Q: A phenylalanine sits on a strand beside a helical face of the target, the translation repressor RelE from Phyllobacteriaceae. What are the starting sequences?

A: The target is MSWRVEFTLRAKKDIERLSTKDQRRILEFLSGRVSAHPDPKVLAKRLTATKEEAWRFRVGDYRIIVQFWDSRLVVLVVEIGNRREVYR

The binder, a nanobody numbered sequentially along its chain, starts as QVQLVESGGGLVQPGGSLRLSCAASGSLFRFSIMGWYRQAPGKQRELVAHINSDGSTKYADSVKGRFTISRDNAKNTVYLQMNSLKPEDTAVYYCNERLVVRLVDGSLSTLPIDSWGQGTQVTVSS

Modelled complex:
Amino acid sequence: MSWRVEFTLRAKKDIERLSTKDQRRILEFLSGRVSAHPDPKVLAKRLTATKEEAWRFRVGDYRIIVQFWDSRLVVLVVEIGNRREVYR
Amino acid sequence: QVQLVESGGGLVQPGGSLRLSCAASGSLFRFSIMGWYRQAPGKQRELVAHINSDGSTKYADSVKGRFTISRDNAKNTVYLQMNSLKPEDTAVYYCNERLVVRLVDGSLSTLPIDSWGQGTQVTVSS
């Protein structure tokens, strides 16, 4: 029913670089809305340009790249990046 | 932003007991490490006890067997029960919240930024 949120080492390093405010905002989103949602894919956008099946959440100025491991009910956070870094 | 509010300090005689409380605002309490630190005048702040989100605890050697940390996730509150108090326990006691994430291997890993309360004075004197 609920989804467990897990981080790769890359994603942990990504979130550590953020301000305390942004870290809390992202974790509140993941632990609140995503973890408790029966189908969290509806909150995300699927990314078609990747070799692996990946999805994206947006929280403020950040994009959160995840994978959904349906059989284990895990949302794996793979990468967190600032939107400006992606297109500028 | 999280607010941490300590209460329960005071003046007590050696051998006495006090119970400290720390109420936390915000939605991440149950997913964090909560801790008690203390600082005596002219000394560095030191860990007293902390309790992880899974309930596991750690204590400073100087307080083992006398102090017990606990948490109540429904009330967003962490407690420190202090028994057999000694004059060397005199300090300002601070509540601390440290965020954690679960890694892909299932382990809990701390983030380097934490939050502090404003402290509550404990004085053990005859």

Every structure and binding effect here comes from computation, not measurement.

The binder's CDR3 pairs backbones with that phenylalanine, target F7, and covers target K12. CDR1 lies near target L27, E28 and S31, and binder E97 forms a salt bridge with target R24. Below, mutated residues are the binder's and their partners are the target's. The reference is the best design so far.

Q: Say what L28I, S109V and P112D do to the interaction. In CDR1, L28 touches R24, L27 and E28; in CDR3, S109 hydrogen-bonds to K12 and P112 rests on E16.

A: They are predicted to loosen it. I28 keeps its contacts, but V109 cannot make the hydrogen bond and D112 puts a like charge near E16. Binder V101, T110 and L111 also release K12, which may explain the loss.

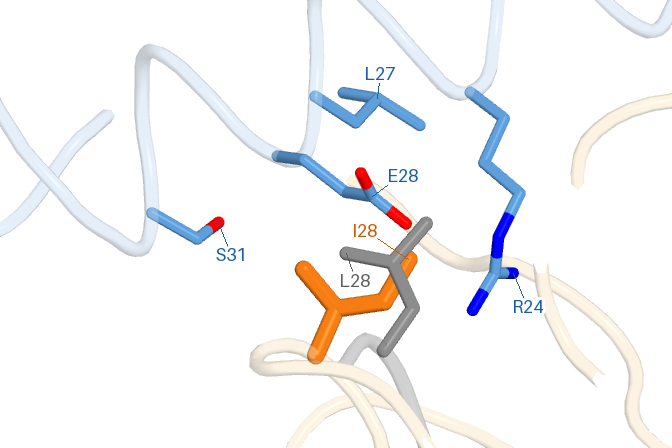
L28I beside target R24, L27, E28 and S31, with the old side chain gray, the new orange and the target blue. The close-ups each come from a single predicted structure, whose polar contacts are dashed; some don't hold up in repeat predictions, and the text doesn't count them.

Q: Are L28M, L103V and S109F worth making? L28 and S109 sit as before, and CDR3's L103 touches F7, L9 and K12.

A: Probably not; binding is predicted to fall. M28 keeps its partners, but the shorter V103 only grazes its own. F109 trades the hydrogen bond for packing on E16, and binder E97 loses its salt bridge. Any of these losses could contribute.

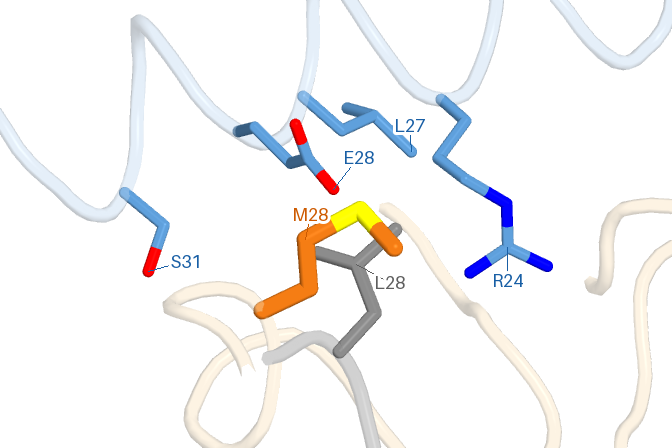
L28M beside target R24, L27, E28 and S31.

Q: What happens to affinity with I33R, V104L and T110P? CDR1's I33 has no steady partner. In CDR3, V104 pairs backbones with F7 and touches W69 and L76, while T110's backbone bonds to K12.

A: Predicted affinity rises, and this becomes the reference. Both backbone bonds survive, L104 touches L76, and R33 stays off the target. The contacts don't explain the gain.

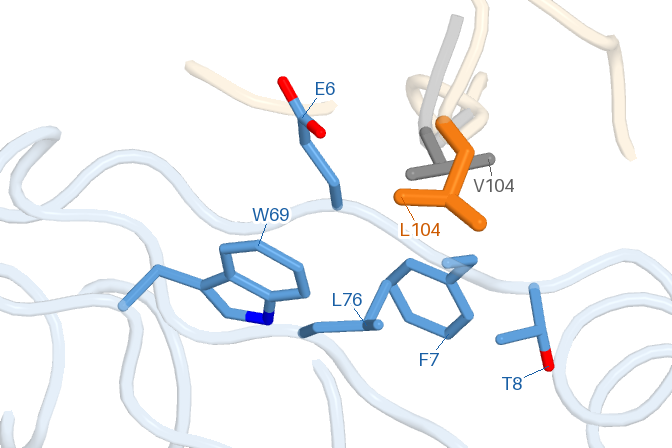
V104L beside target E6, F7, T8, W69 and L76.

Q: Do R30T and V101W raise, lower or preserve binding? CDR1's R30 hydrogen-bonds to S35, and CDR3's V101 sits against F7 and K12.

A: They lower predicted binding sharply, leaving no reliable model of the complex. Tryptophan may be too large for valine's space, though R30T could share the blame.

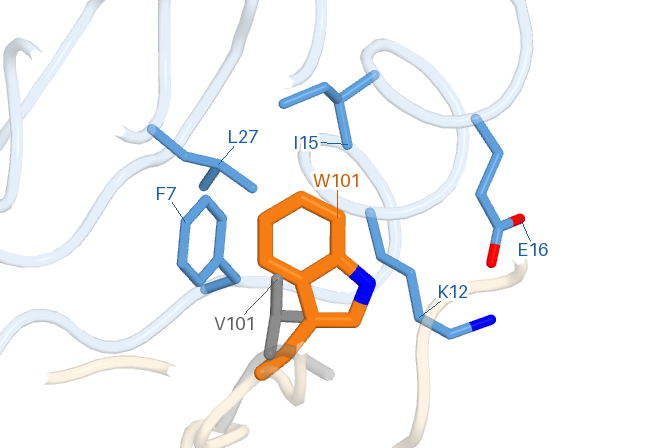
V101W beside target F7, K12, I15, E16 and L27.

Q: Does a variant with R30I, V100E and P112D retain less affinity than the reference? R30 bonds to S35, CDR3's V100 has no steady partner, and P112 touches E16.

A: No, it is predicted to hold more, and becomes the reference. I30 lies against S31 and binder I113 picks up Q23, while E100 and D112 make no lasting contact. The new packing may help. P112D has now appeared in both a loss and a gain.

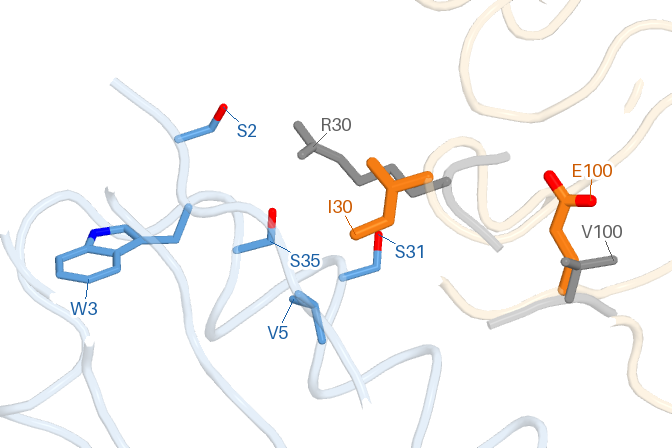
R30I and V100E with target S2, W3, V5, S31 and S35.

Q: Say what F29T and S53G do to the interaction. CDR1's F29 only brushes S31, and CDR2's S53 has no steady contact.

A: They are predicted to tighten it, and both carry forward. T29 meets E28 and S31. Binder I30 gains V5 and a backbone bond to S31, and binder F31 reaches F7, although binder L28 lets go. The smaller threonine plausibly lets CDR1 settle closer, but G53 could act indirectly.

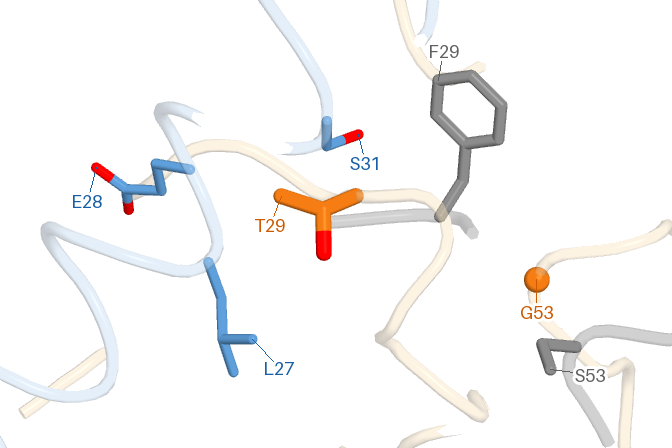
F29T and S53G with target L27, E28 and S31.

Q: Are T29F, I30R and L104P worth making? T29 and I30 hold those CDR1 contacts, and L104 pairs with F7 while touching W69 and L76.

A: No; predicted binding falls steeply and the binder docks differently. F29 loses contact, and R30 forms salt bridges with E52 and E79. Proline has no backbone NH to donate, so P104 probably breaks the pairing with F7 just as CDR1 loses its hold.

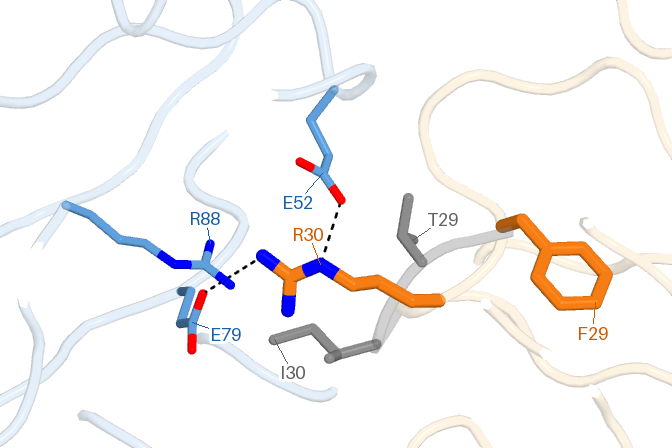
I30R and T29F with target E52, E79 and R88, the old binder overlaid on the new pose.

Q: What happens to affinity with L103E, L111I and S115R in CDR3? L103 touches F7 and K12, L111 touches K12 and E16, and S115 grazes R24.

A: Predicted affinity holds steady, so the reference stays. E103 exchanges F7 packing for a salt bridge to K12, and I111 touches I15, E16 and Q23. R115 bonds to T20 but nears the like-charged R24, and binder S109 loses its bond to K12. Gains and losses seem to cancel.

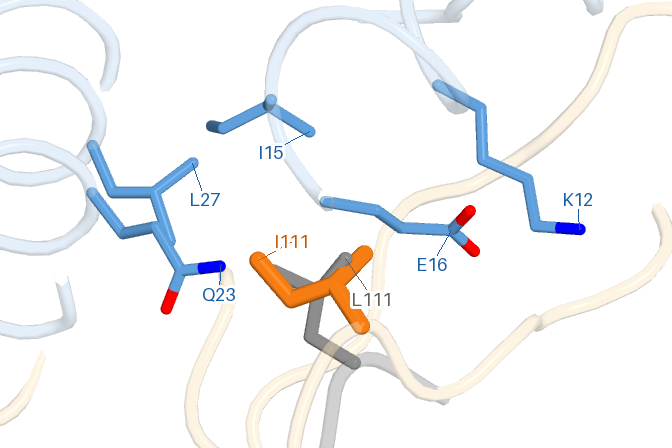
L111I beside target K12, I15, E16, Q23 and L27.

Q: Do L28F, T29F and S109V raise, lower or preserve binding? L28 now has no steady partner, T29 touches E28 and S31, and S109 bonds to K12.

A: They lower it in the prediction. F28 stays unengaged, and F29 spreads over R24, L27, E28 and S31. That added contact apparently fails to offset V109's missing hydrogen bond, binder L111 leaving K12 and binder L99 leaving R24.

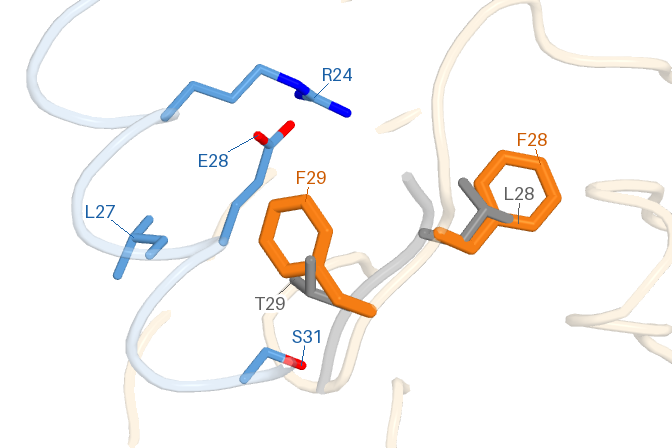
T29F and L28F with target R24, L27, E28 and S31.

Q: Does a variant with V101I and L104N retain less affinity? V101 touches F7 and K12; L104 pairs with F7 and touches W69 and L76.

A: No, about the same is predicted, and the reference stands. I101 keeps both partners, and N104 keeps L76 and the backbone bond. Tolerance of a polar residue suggests that the backbone matters more here than the side chain.

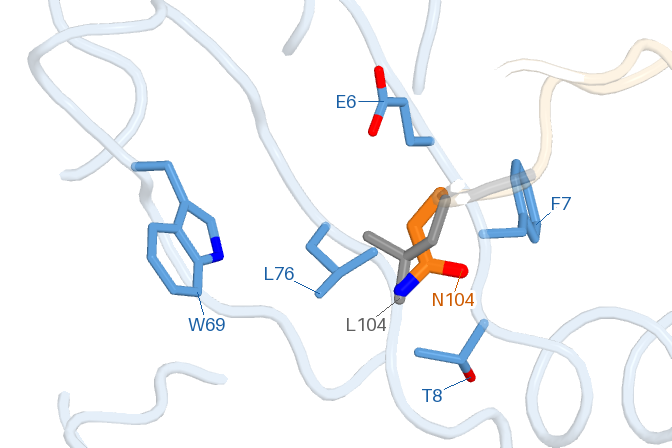
L104N beside target E6, F7, T8, W69 and L76.

Q: Say what I30G, L103Q and L104P do to the interaction. I30 holds V5 and S31, L103 touches F7 and K12, and L104 pairs with F7.

A: They are predicted to loosen it greatly, in a different pose. G30 loses contact, Q103 moves to R4 and V5, and P104 lands on S2, W3 and R4. Proline again probably disrupts the pairing, though both rounds containing it also replace I30.

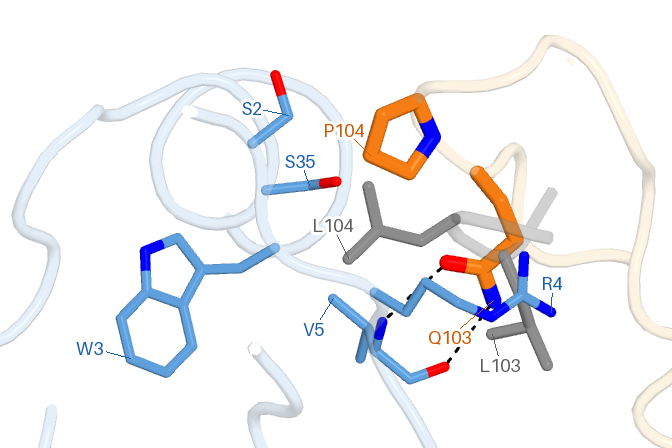
L104P and L103Q with target S2, W3, R4, V5 and S35, the old binder overlaid on the new pose.

Q: Are T29L, L99Y and L111N worth making? T29 touches E28 and S31, CDR3's L99 rests on R24, and L111 covers K12 and E16.

A: No; a large drop in binding is predicted. L29 shifts from S31 toward R24 and L27, Y99 hydrogen-bonds to R24, and N111 bonds to Q23. The new bonds apparently cannot replace packing on S31, K12 and E16.

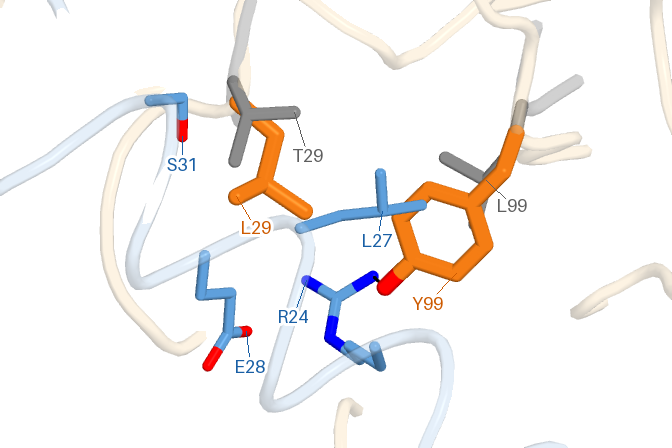
T29L and L99Y with target R24, L27, E28 and S31.

Q: What happens to affinity with T29Y and L111M? Again, T29 touches E28 and S31, and L111 touches K12 and E16.

A: Predicted affinity falls sharply. Y29 hardly reaches S31, binder I30 loses its backbone bond there, and M111 moves to I15, Q23 and L27. The bulky ring may unseat CDR1, but methionine's part cannot be separated.

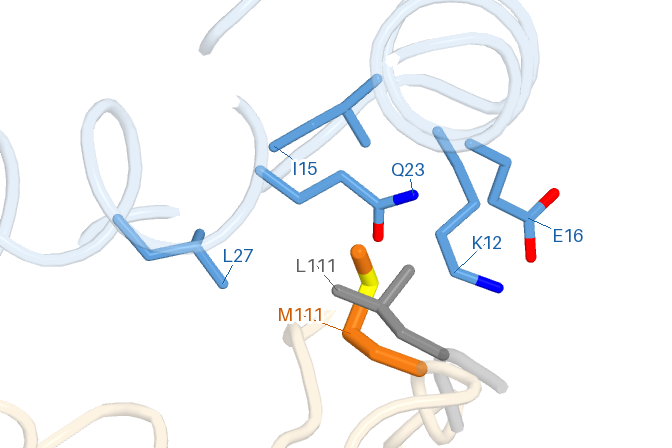
L111M beside target K12, I15, E16, Q23 and L27.

Q: Do F31V, E97D and L104A raise, lower or preserve binding? CDR1's F31 touches V5, F7, L27, L30 and S31. CDR3's E97 bridges to R24, and L104 pairs with F7 beside W69 and L76.

A: They lower predicted binding greatly. D97 keeps the salt bridge and A104 the backbone bond, but A104 loses its packing, V31 only skims L27 and S31, and binder T29 and I30 shed contacts. Removing the ring from that largely hydrophobic patch is the likeliest cause.

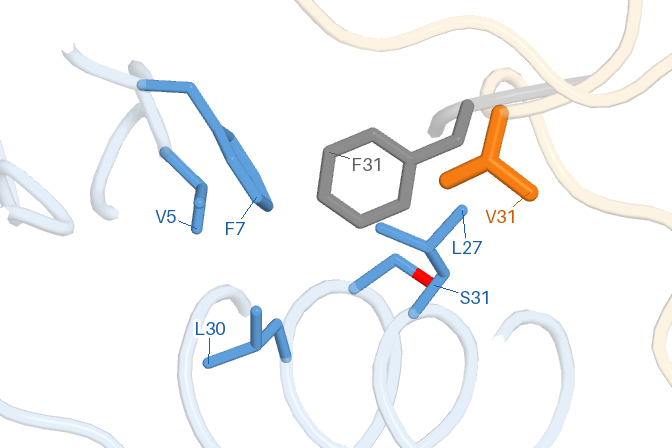
F31V beside target V5, F7, L27, L30 and S31.

Q: Does a variant with L103A, L104F and L111H retain less affinity? These leucines touch F7 and K12, W69 and L76, and K12 and E16, respectively.

A: Yes, far less is predicted. F104 keeps its contacts, but A103 just grazes E6 and F7, and H111 turns to bond with Q23. Stripping two leucines from K12, whose long carbon chain suits hydrophobic packing, is probably costly.

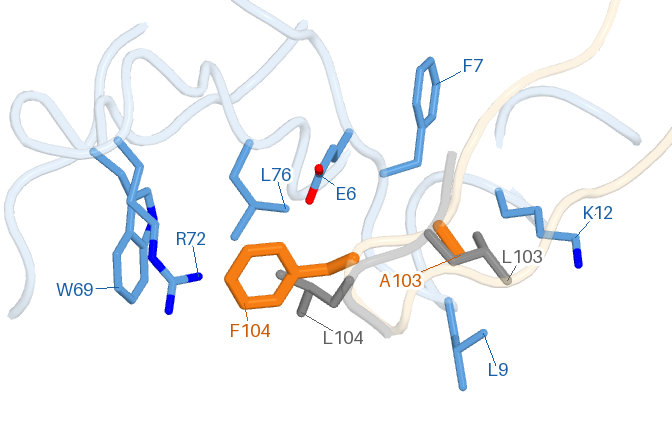
L104F and L103A with target E6, F7, L9, K12, W69, R72 and L76.

Q: Say what R102Y and S109R do to the interaction. CDR3's R102 lies against E6 and pairs backbones with F7, while S109 bonds to K12.

A: They are predicted to loosen it. Y102 keeps the pairing but leaves E6, and R109 touches K12 without the hydrogen bond. Removing a positive charge beside a glutamate and adding one beside a lysine could both hurt.

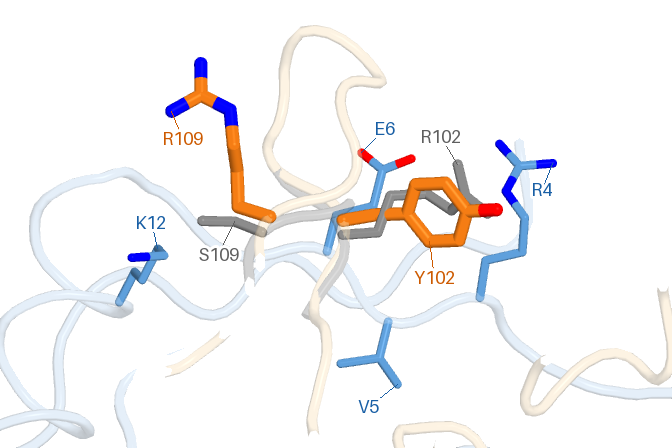
R102Y and S109R with target R4, V5, E6 and K12.

Q: Are S27G, L104M and I113K worth making? CDR1's S27 touches E28, L104 pairs with F7 beside W69 and L76, and CDR3's I113 touches T20 and Q23.

A: Not for binding; little change is expected, and the reference stays. M104 keeps its contacts and adds T8, while G27 and K113 largely disengage. Those edge contacts may be dispensable, or offset by the added packing.

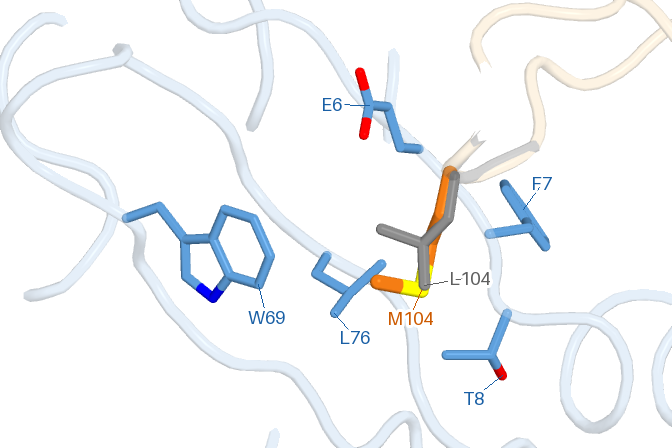
L104M beside target E6, F7, T8, W69 and L76.

Q: Which design is best overall?

A: The one from round six, carrying F29T, R30I, I33R, S53G, V100E, V104L, T110P and P112D. It is predicted to bind far better than the start, with a confidently modelled interface.

Its sequence is QVQLVESGGGLVQPGGSLRLSCAASGSLTIFSRMGWYRQAPGKQRELVAHINGDGSTKYADSVKGRFTISRDNAKNTVYLQMNSLKPEDTAVYYCNERLEVRLLDGSLSPLDIDSWGQGTQVTVSS

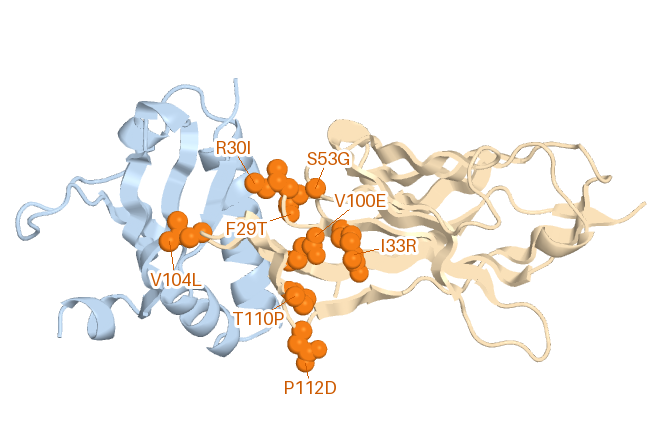
The final complex, with the target pale blue, the binder pale orange and side chains changed from the start as orange spheres.

Q: What does this target want from a binder?

A: The predictions favor backbone pairing with target F7 through binder positions 102 and 104. Position 104 accepts leucine, methionine or asparagine. In CDR1, they favor a small threonine at 29, isoleucine at 30 and phenylalanine at 31, seated around target V5, F7 and S31.

Around target K12, they favor valine or isoleucine at 101, leucine at 103 and 111, and a hydrogen-bonding serine at 109; glutamate at 103 with isoleucine at 111 is tolerated. The best design also keeps binder R102 against target E6 and binder E97 paired with target R24.

They disfavor proline at 104, bulk at 29, tryptophan at 101, shrinking 31 or 103, and polar residues at 111. Because the mutations come in groups, each single-position preference remains an inference.